Biochemist: An arginine sits in a loop at this site, with a leucine and an aspartate just after it, putting opposite charges around a hydrophobic side chain. The target is a bacterial Ada DNA repair metal-binding domain-containing protein.

Its sequence is: MTPAPADSARVPEQRPHTLIGADGVPYRSAAPGRLGGHRGMRLYGRLDCPSALRAIARGHYVKHRVFFTDEATAIAAGYRPCAVCLPGKYALWKADRENTTTP

The starting minibinder, 85 residues long, is our first baseline: NMSDEELFERFVRQTQRLAERYAAAKDPAEKRRIAREIVRHHREYMRKMGMPLQDEERSVRELMIVLDAEQEGIYERMFGRPFLQ

Predicted structure:
Amino acid sequence: MTPAPADSARVPEQRPHTLIGADGVPYRSAAPGRLGGHRGMRLYGRLDCPSALRAIARGHYVKHRVFFTDEATAIAAGYRPCAVCLPGKYALWKADRENTTTP
Amino acid sequence: NMSDEELFERFVRQTQRLAERYAAAKDPAEKRRIAREIVRHHREYMRKMGMPLQDEERSVRELMIVLDAEQEGIYERMFGRPFLQ
């Protein structure tokens, strides 16, 4: 027998998280993002990025924060790695763009 | 019971208050304690959102580096313009 009270104790959130898809369009997800990003600067990074925390501490970033399910999605959406929290990935991204953008 | 937005807003307010205390602190041990509080509030937010938790001690060290660089006015020299490289 399934009780049917409409309360928060039993009703699971089906898709409580908003993520950015590969096409750059927001969608609702059952899983949280694994990466964060800055919509205005078009960068992605670790959820615990110290530069993101610094920006939050100054009252910035809050309205620009986005989340991605994975790196491939963030890259497809046109975001680059943060040079502060993902310096190795940034170096690879920079090298790849130099090889790709010079015909 | 708080909404996701209320949880984030609480985290933001706590972070801003603690960052002011961090900037005013002179003792390195006190600075570390405050940075750990900021990190722990962020980790509590992440836990409630179901996000994976990162290494706490690394987060504290990295945050202190960034906050100290900001306070000393050398953030851009140390980190450059990370989104324009």
């Amino acid at each position: 027998m399934t009780p049917a009270p409409a309360d928060s104790a039993r009703v699971p959130e089906q898709r409580p998280h908003t993520l950015i898809g590969a096409d750059g369009v927001p969608y609702r997800s059952a899983a949280p993002g694994r990466l964060g990003g800055h919509r205005g600067m078009r960068l992605y990074g670790r959820l615990d990025c110290p530069s993101a925390l610094r920006a939050i501490a100054r009252g910035h970033y809050v309205k620009h924060r986005v989340f991605f399910t994975d790196e491939a999605t963030a890259i497809a959406a046109g975001y680059r790695p943060c040079a502060v929290c993902l310096p190795g990935k940034y170096a690879l991204w920079k090298a790849d763009r130099e090889n790709t953008t010079t015909p | 019971n708080m909404s996701d937005e209320e949880l984030f807003e609480r985290f933001v307010r706590q972070t801003q208050r603690l960052a002011e205390r961090y900037a005013a602190a002179k003792d390195p041990a006190e600075k570390r304690r405050i940075a750990r509080e900021i990190v722990r509030h962020h980790r509590e937010y992440m836990r409630k959102m179901g996000m994976p938790l990162q290494d706490e001690e690394r987060s504290v060290r990295e945050l202190m580096i960034v906050l100290d660089a900001e306070q000393e006015g050398i953030y851009e020299r140390m980190f450059g313009r990370p989104f324009l490289q």

Structural biologist: All the structures and binding changes here are computed, not measured at the bench.

Biochemist: Does E62L with E70G hurt binding?

Structural biologist: Yes, predicted binding falls sharply. On binder helix 3, E62 forms a salt bridge with target R46, and E70 with target R54 and R58. The mutant cannot be placed reliably. Losing those charge pairs is a likely cause, though neither edit is tested alone.

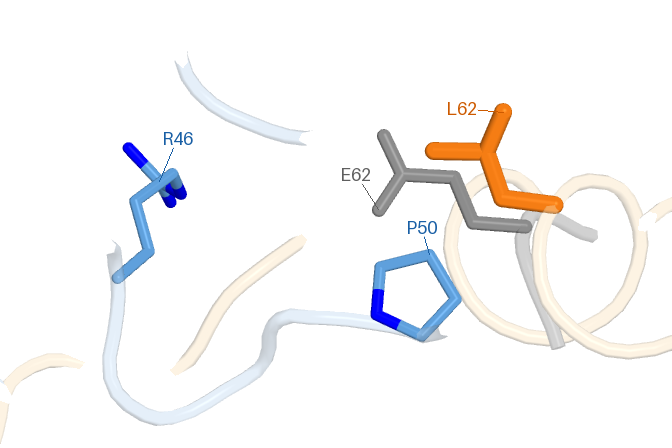
E62L beside target R46 and P50, with the old side chain gray, the new one orange and target residues blue. In every panel, a dashed line is a polar contact in that particular model; the text follows the consensus of the predictions, so the two can differ.

Biochemist: What's the verdict on E9K, T15A and A19G?

Structural biologist: Favourable: modelled binding improves, and this becomes the baseline. All lie on helix 1. Position 9 has no lasting target contact either way, and 19 still grazes target A57. T15 rests against target I56 and A57, which A15 only brushes. Elsewhere, binder D4 and Q54 gain hydrogen bonds to target H17 and R46, while binder S59 loses its bond to target D48. The local contacts don't explain the gain.

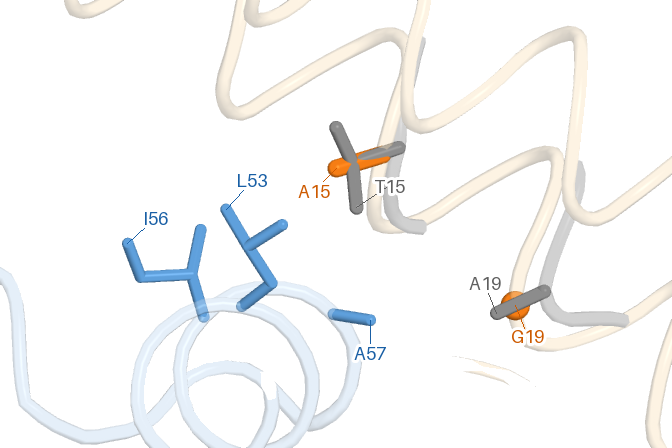
T15A and A19G near target L53, I56 and A57.

Biochemist: Summarise the binding consequence of A15S, L63I and F83R.

Structural biologist: Greatly reduced binding is predicted, with no dependable pose. Binder A15 and helix 3's L63 touch the target only lightly, whereas F83, in the tail loop, lies against target L43 and S51. A charged arginine may suit that patch poorly, but any of the edits could contribute.

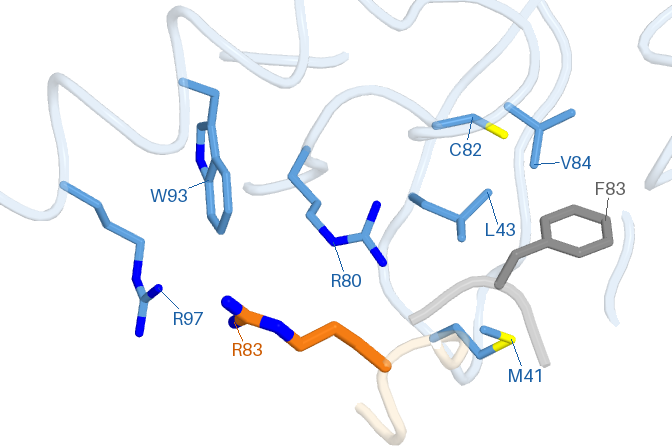
F83R overlaid on the baseline pose, near target M41, L43 and R80.

Biochemist: F79H: keep or toss, binding-wise?

Structural biologist: Toss; computed binding is far worse. F79, on binder helix 4, covers target V84, and with histidine no convincing complex emerges. The smaller, more polar ring is probably a poor partner for valine.

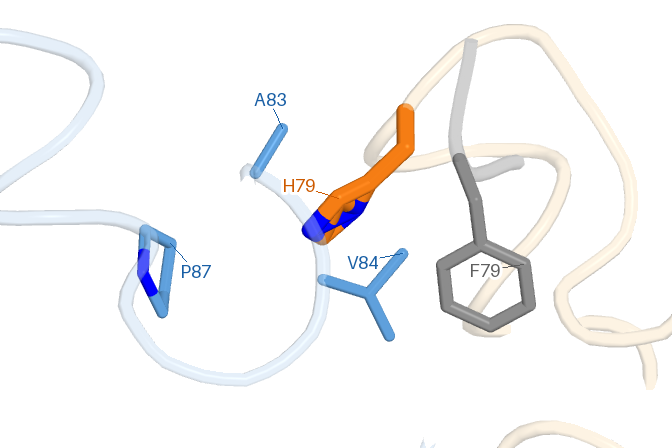
F79H beside target A83, V84 and P87.

Biochemist: Does V12Y with L63I hurt binding?

Structural biologist: Yes, badly, in the prediction. V12 on binder helix 1 nestles against target I56 and V62, and binder L63 skims target P50, L53 and R54. The mutant's placement is uncertain. Tyrosine may be too bulky, or the beta-branched isoleucine may disturb helix 3.

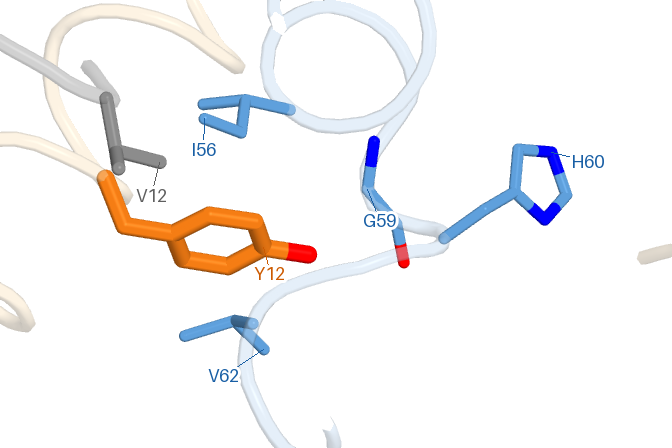
V12Y among target I56, G59, H60 and V62.

Biochemist: What's the verdict on A15L?

Structural biologist: Unfavourable, with weaker predicted binding. Leucine presses on target I56, which alanine only brushes, but binder F11 loses its own contact with I56. The larger side chain seems to displace a neighbour on helix 1.

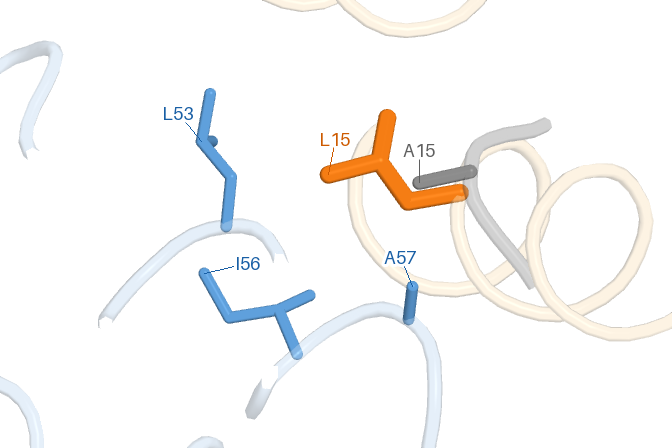
A15L facing target L53, I56 and A57.

Biochemist: Sum up what F8L with E62D does to binding.

Structural biologist: Greatly enhanced binding is predicted, making this the baseline. On helix 1, F8 contacts target I56, V62 and R65, while L8 keeps only V62. Binder D62 retains the salt bridge to target R46 and the contact with P50. Binder M51, P52 and S59 regain contact with target F67, L47 and D48, respectively, though binder D4 and V12 lose contacts. Smaller side chains may let the binder seat better, but the credit belongs to the pair.

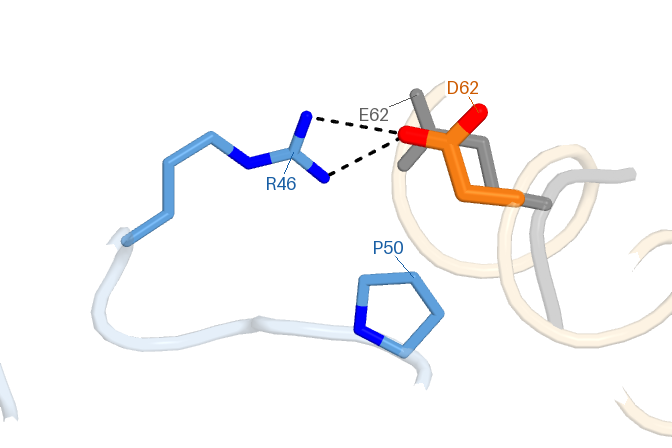
E62D beside target R46 and P50.

Biochemist: E70K, Y75L and L84F: keep or toss?

Structural biologist: Toss; modelled binding worsens greatly, and the binder shifts. K70 gives up the salt bridges to target R54 and R58, which would be expected to repel it. On helix 4, L75 cannot make tyrosine's hydrogen bond to target S51. In the tail, L84 meets target M41 and H38, whereas F84 merely grazes target S51 and V84. These costs can't be separated.

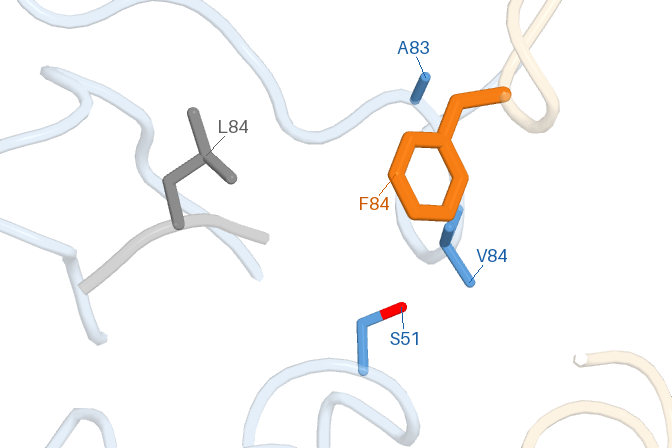
L84F near target S51, A83 and V84, with the old binder overlaid on the new pose.

Biochemist: Does M51F hurt binding?

Structural biologist: No, it is predicted to help, and it joins the baseline. In the binder loop after helix 2, M51 contacts target F67, while F51 reaches target P32 and L47 as well. The broad ring appears to cover this hydrophobic patch more fully.

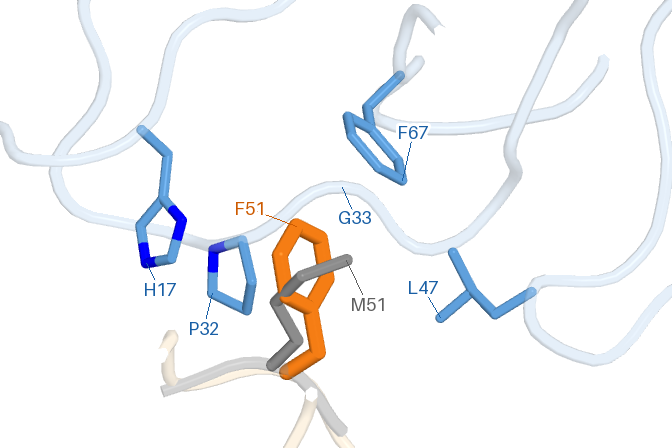
M51F among target P32, L47 and F67.

Biochemist: What's the verdict on R58A with F83I?

Structural biologist: Unfavourable, with much weaker computed binding. Binder R58, on helix 3, sits near the like-charged target R46 but also forms a salt bridge with target D48. Alanine engages neither. Binder F83 spreads across target H38, L43, S51, A52 and Y61, whereas I83 meets only target R54. Together, these losses apparently outweigh any relief from repulsion.

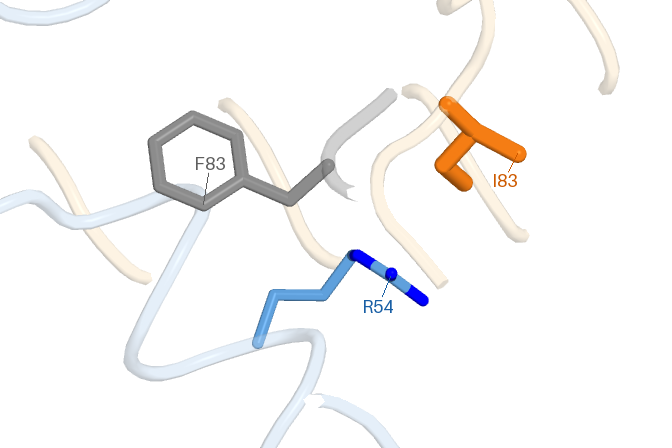
F83I beside target R54, with the old binder overlaid on the new pose.

Biochemist: Summarise the binding consequence of P52E with D62F.

Structural biologist: Sharply reduced binding is expected, and no pose is trustworthy. The binder's loop residue P52 leans on target L47, and its D62 pairs with target R46. The mutant removes both a loop-stiffening proline and that acid, and either might matter.

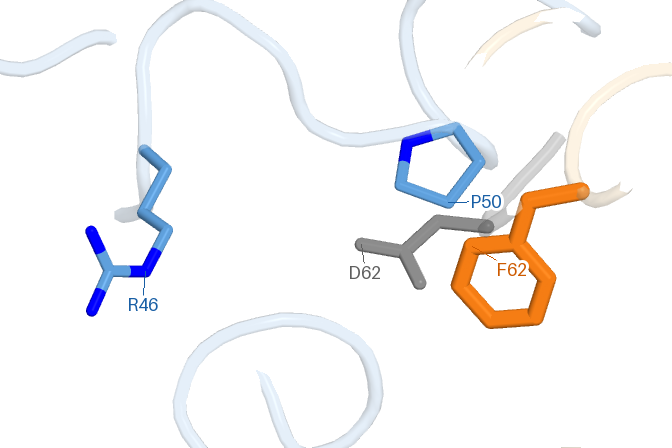
D62F beside target R46 and P50.

Biochemist: F51Y: keep or toss?

Structural biologist: Toss; predicted binding worsens. Tyrosine meets the same target P32, L47 and F67, and binder D4 even gains a salt bridge to target R15, so the contacts don't account for the drop. Perhaps the hydroxyl is costly to bury in a nonpolar patch.

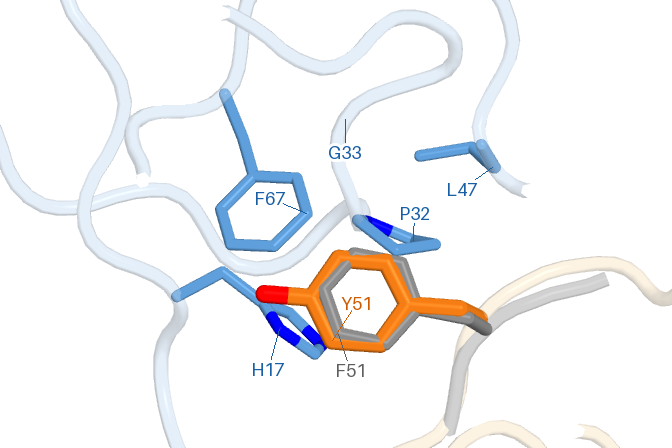
F51Y among target P32, L47 and F67.

Biochemist: Does A15K with L84P hurt binding?

Structural biologist: Yes, modelled binding drops steeply, leaving no credible pose. Binder A15 now sits against target A57, where lysine may not fit. Binder L84 touches target M41 and makes a backbone hydrogen bond to target H38, which proline, rigid and lacking an amide hydrogen, could disrupt. Either edit could be responsible.

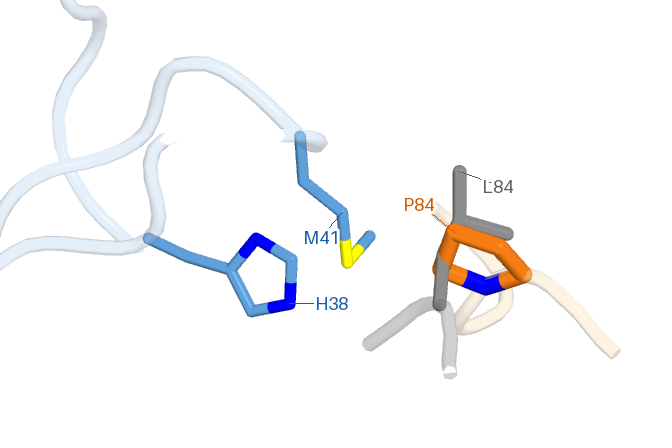
L84P beside target H38 and M41.

Biochemist: What's the verdict on L84Y?

Structural biologist: Neutral. Predicted binding is essentially unchanged, so the baseline keeps L84. Tyrosine still lies against target M41, though the backbone bond to target H38 disappears. That suggests the bond is dispensable when a large side chain maintains the packing.

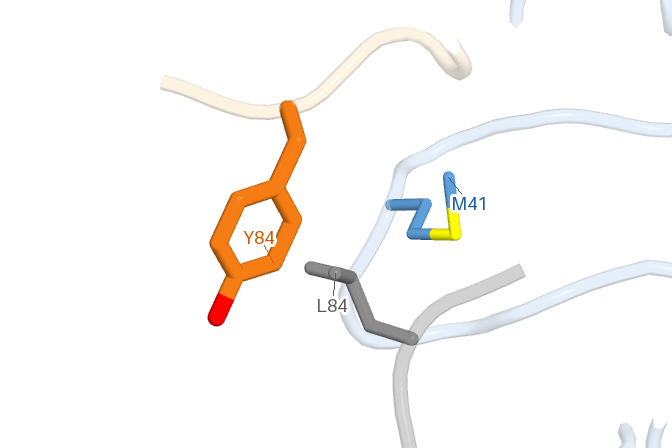
L84Y beside target M41, with the old binder overlaid on the new pose.

Biochemist: Sum up what Q54E does to binding.

Structural biologist: Much reduced binding is predicted. Q54, in the binder loop before helix 3, lies against target L47 and D48, and the mutant has no reliable placement. Glutamate is nearly the same shape as glutamine, so repulsion from target D48 is the likely explanation.

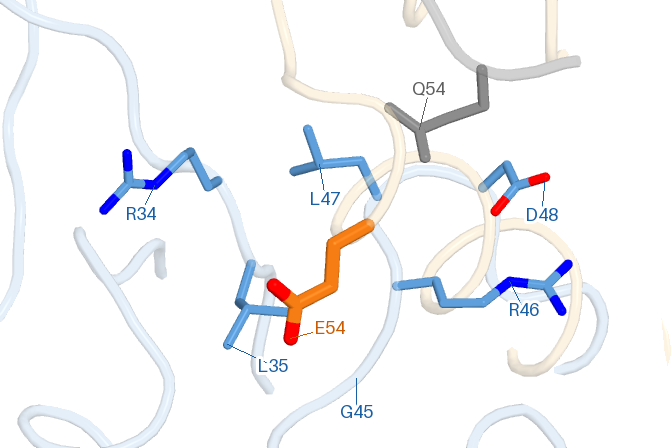
Q54E overlaid on the baseline pose, near target R46, L47 and D48.

Biochemist: Q16M, F51M and D62E: keep or toss?

Structural biologist: Toss; computed binding is far weaker. In the baseline, Q16 on helix 1 contacts target A57 and G59, F51 covers the hydrophobic patch, and D62 pairs with target R46. The mutant shifts, and none of the replacements holds a steady contact. Binder M51 and E62 do engage the target in earlier baselines, so their behaviour seems to depend on context.

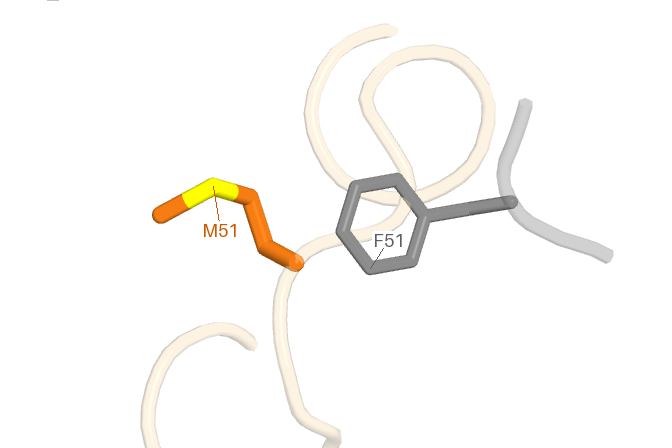
F51M with the old binder overlaid on the new pose and no target residue close enough to draw.

Biochemist: Does L63H with L67F hurt binding?

Structural biologist: Yes, it weakens predicted binding. On helix 3, H63 presses on target P50 and L53, which leucine only skims, and F67 keeps leucine's contact with target R54. Other contacts rearrange: binder H42 gains target D48 but loses its hydrogen bond to target R65, while binder Q16 and Q54 lose target G59 and L47. Rings here may nudge the rest of the interface out of place.

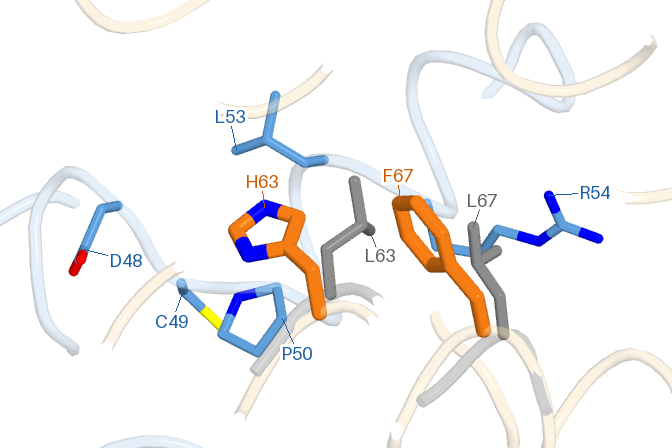
L63H and L67F near target P50, L53 and R54.

Biochemist: What's the verdict on G50S with L63Y?

Structural biologist: Unfavourable, with far weaker modelled binding. Binder loop position 50 grazes target H17 and P32 either way. Y63 lies more fully against target P50, L53 and R54, yet binder Q16, H42 and Q54 suffer the same losses as in the previous mutant. Crowding is plausible again, although replacing glycine could also strain the loop.

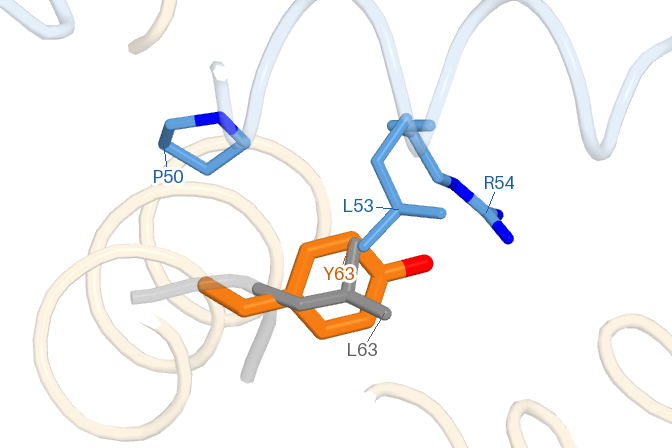
L63Y facing target P50, L53 and R54.

Biochemist: Which design comes out best overall?

Structural biologist: The baseline carrying F8L, E9K, T15A, A19G, M51F and E62D. It is predicted to bind far better than the start, with a confidently modelled interface.

Its sequence is: NMSDEELLKRFVRQAQRLGERYAAAKDPAEKRRIAREIVRHHREYMRKMGFPLQDEERSVRDLMIVLDAEQEGIYERMFGRPFLQ

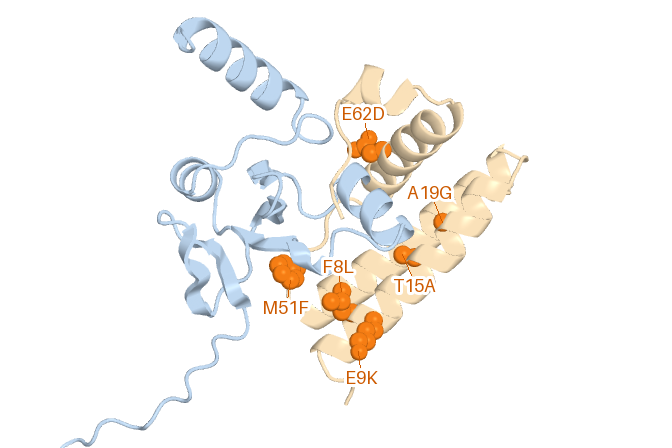
The whole final complex, with the target pale blue, the binder pale orange and side chains that differ from the start as orange spheres.

Biochemist: So what does this target want from a binder?

Structural biologist: The predictions favour acids facing its arginines: binder D62 at target R46, and binder E70 at target R54 and R58. Around target D48, they favour the binder's neutral Q54, hydrogen-bonding S59 and positive R58.

They also favour phenylalanines: binder F51 on target P32, L47 and F67, binder F79 on target V84, and binder F83 around target L43 and Y61. Binder Y75 supplies a hydrogen bond to target S51, and position 84 accepts leucine or tyrosine against target M41. Binder L8, F11, a small A15 and Q16 line the target from I56 to V62.

Single edits to the binder argue against an acid at 54, more polar rings at 51 or 79, and leucine at 15. Combined edits warn, less specifically, against removing the salt bridges, replacing F83, or adding bulk at 12 or 63.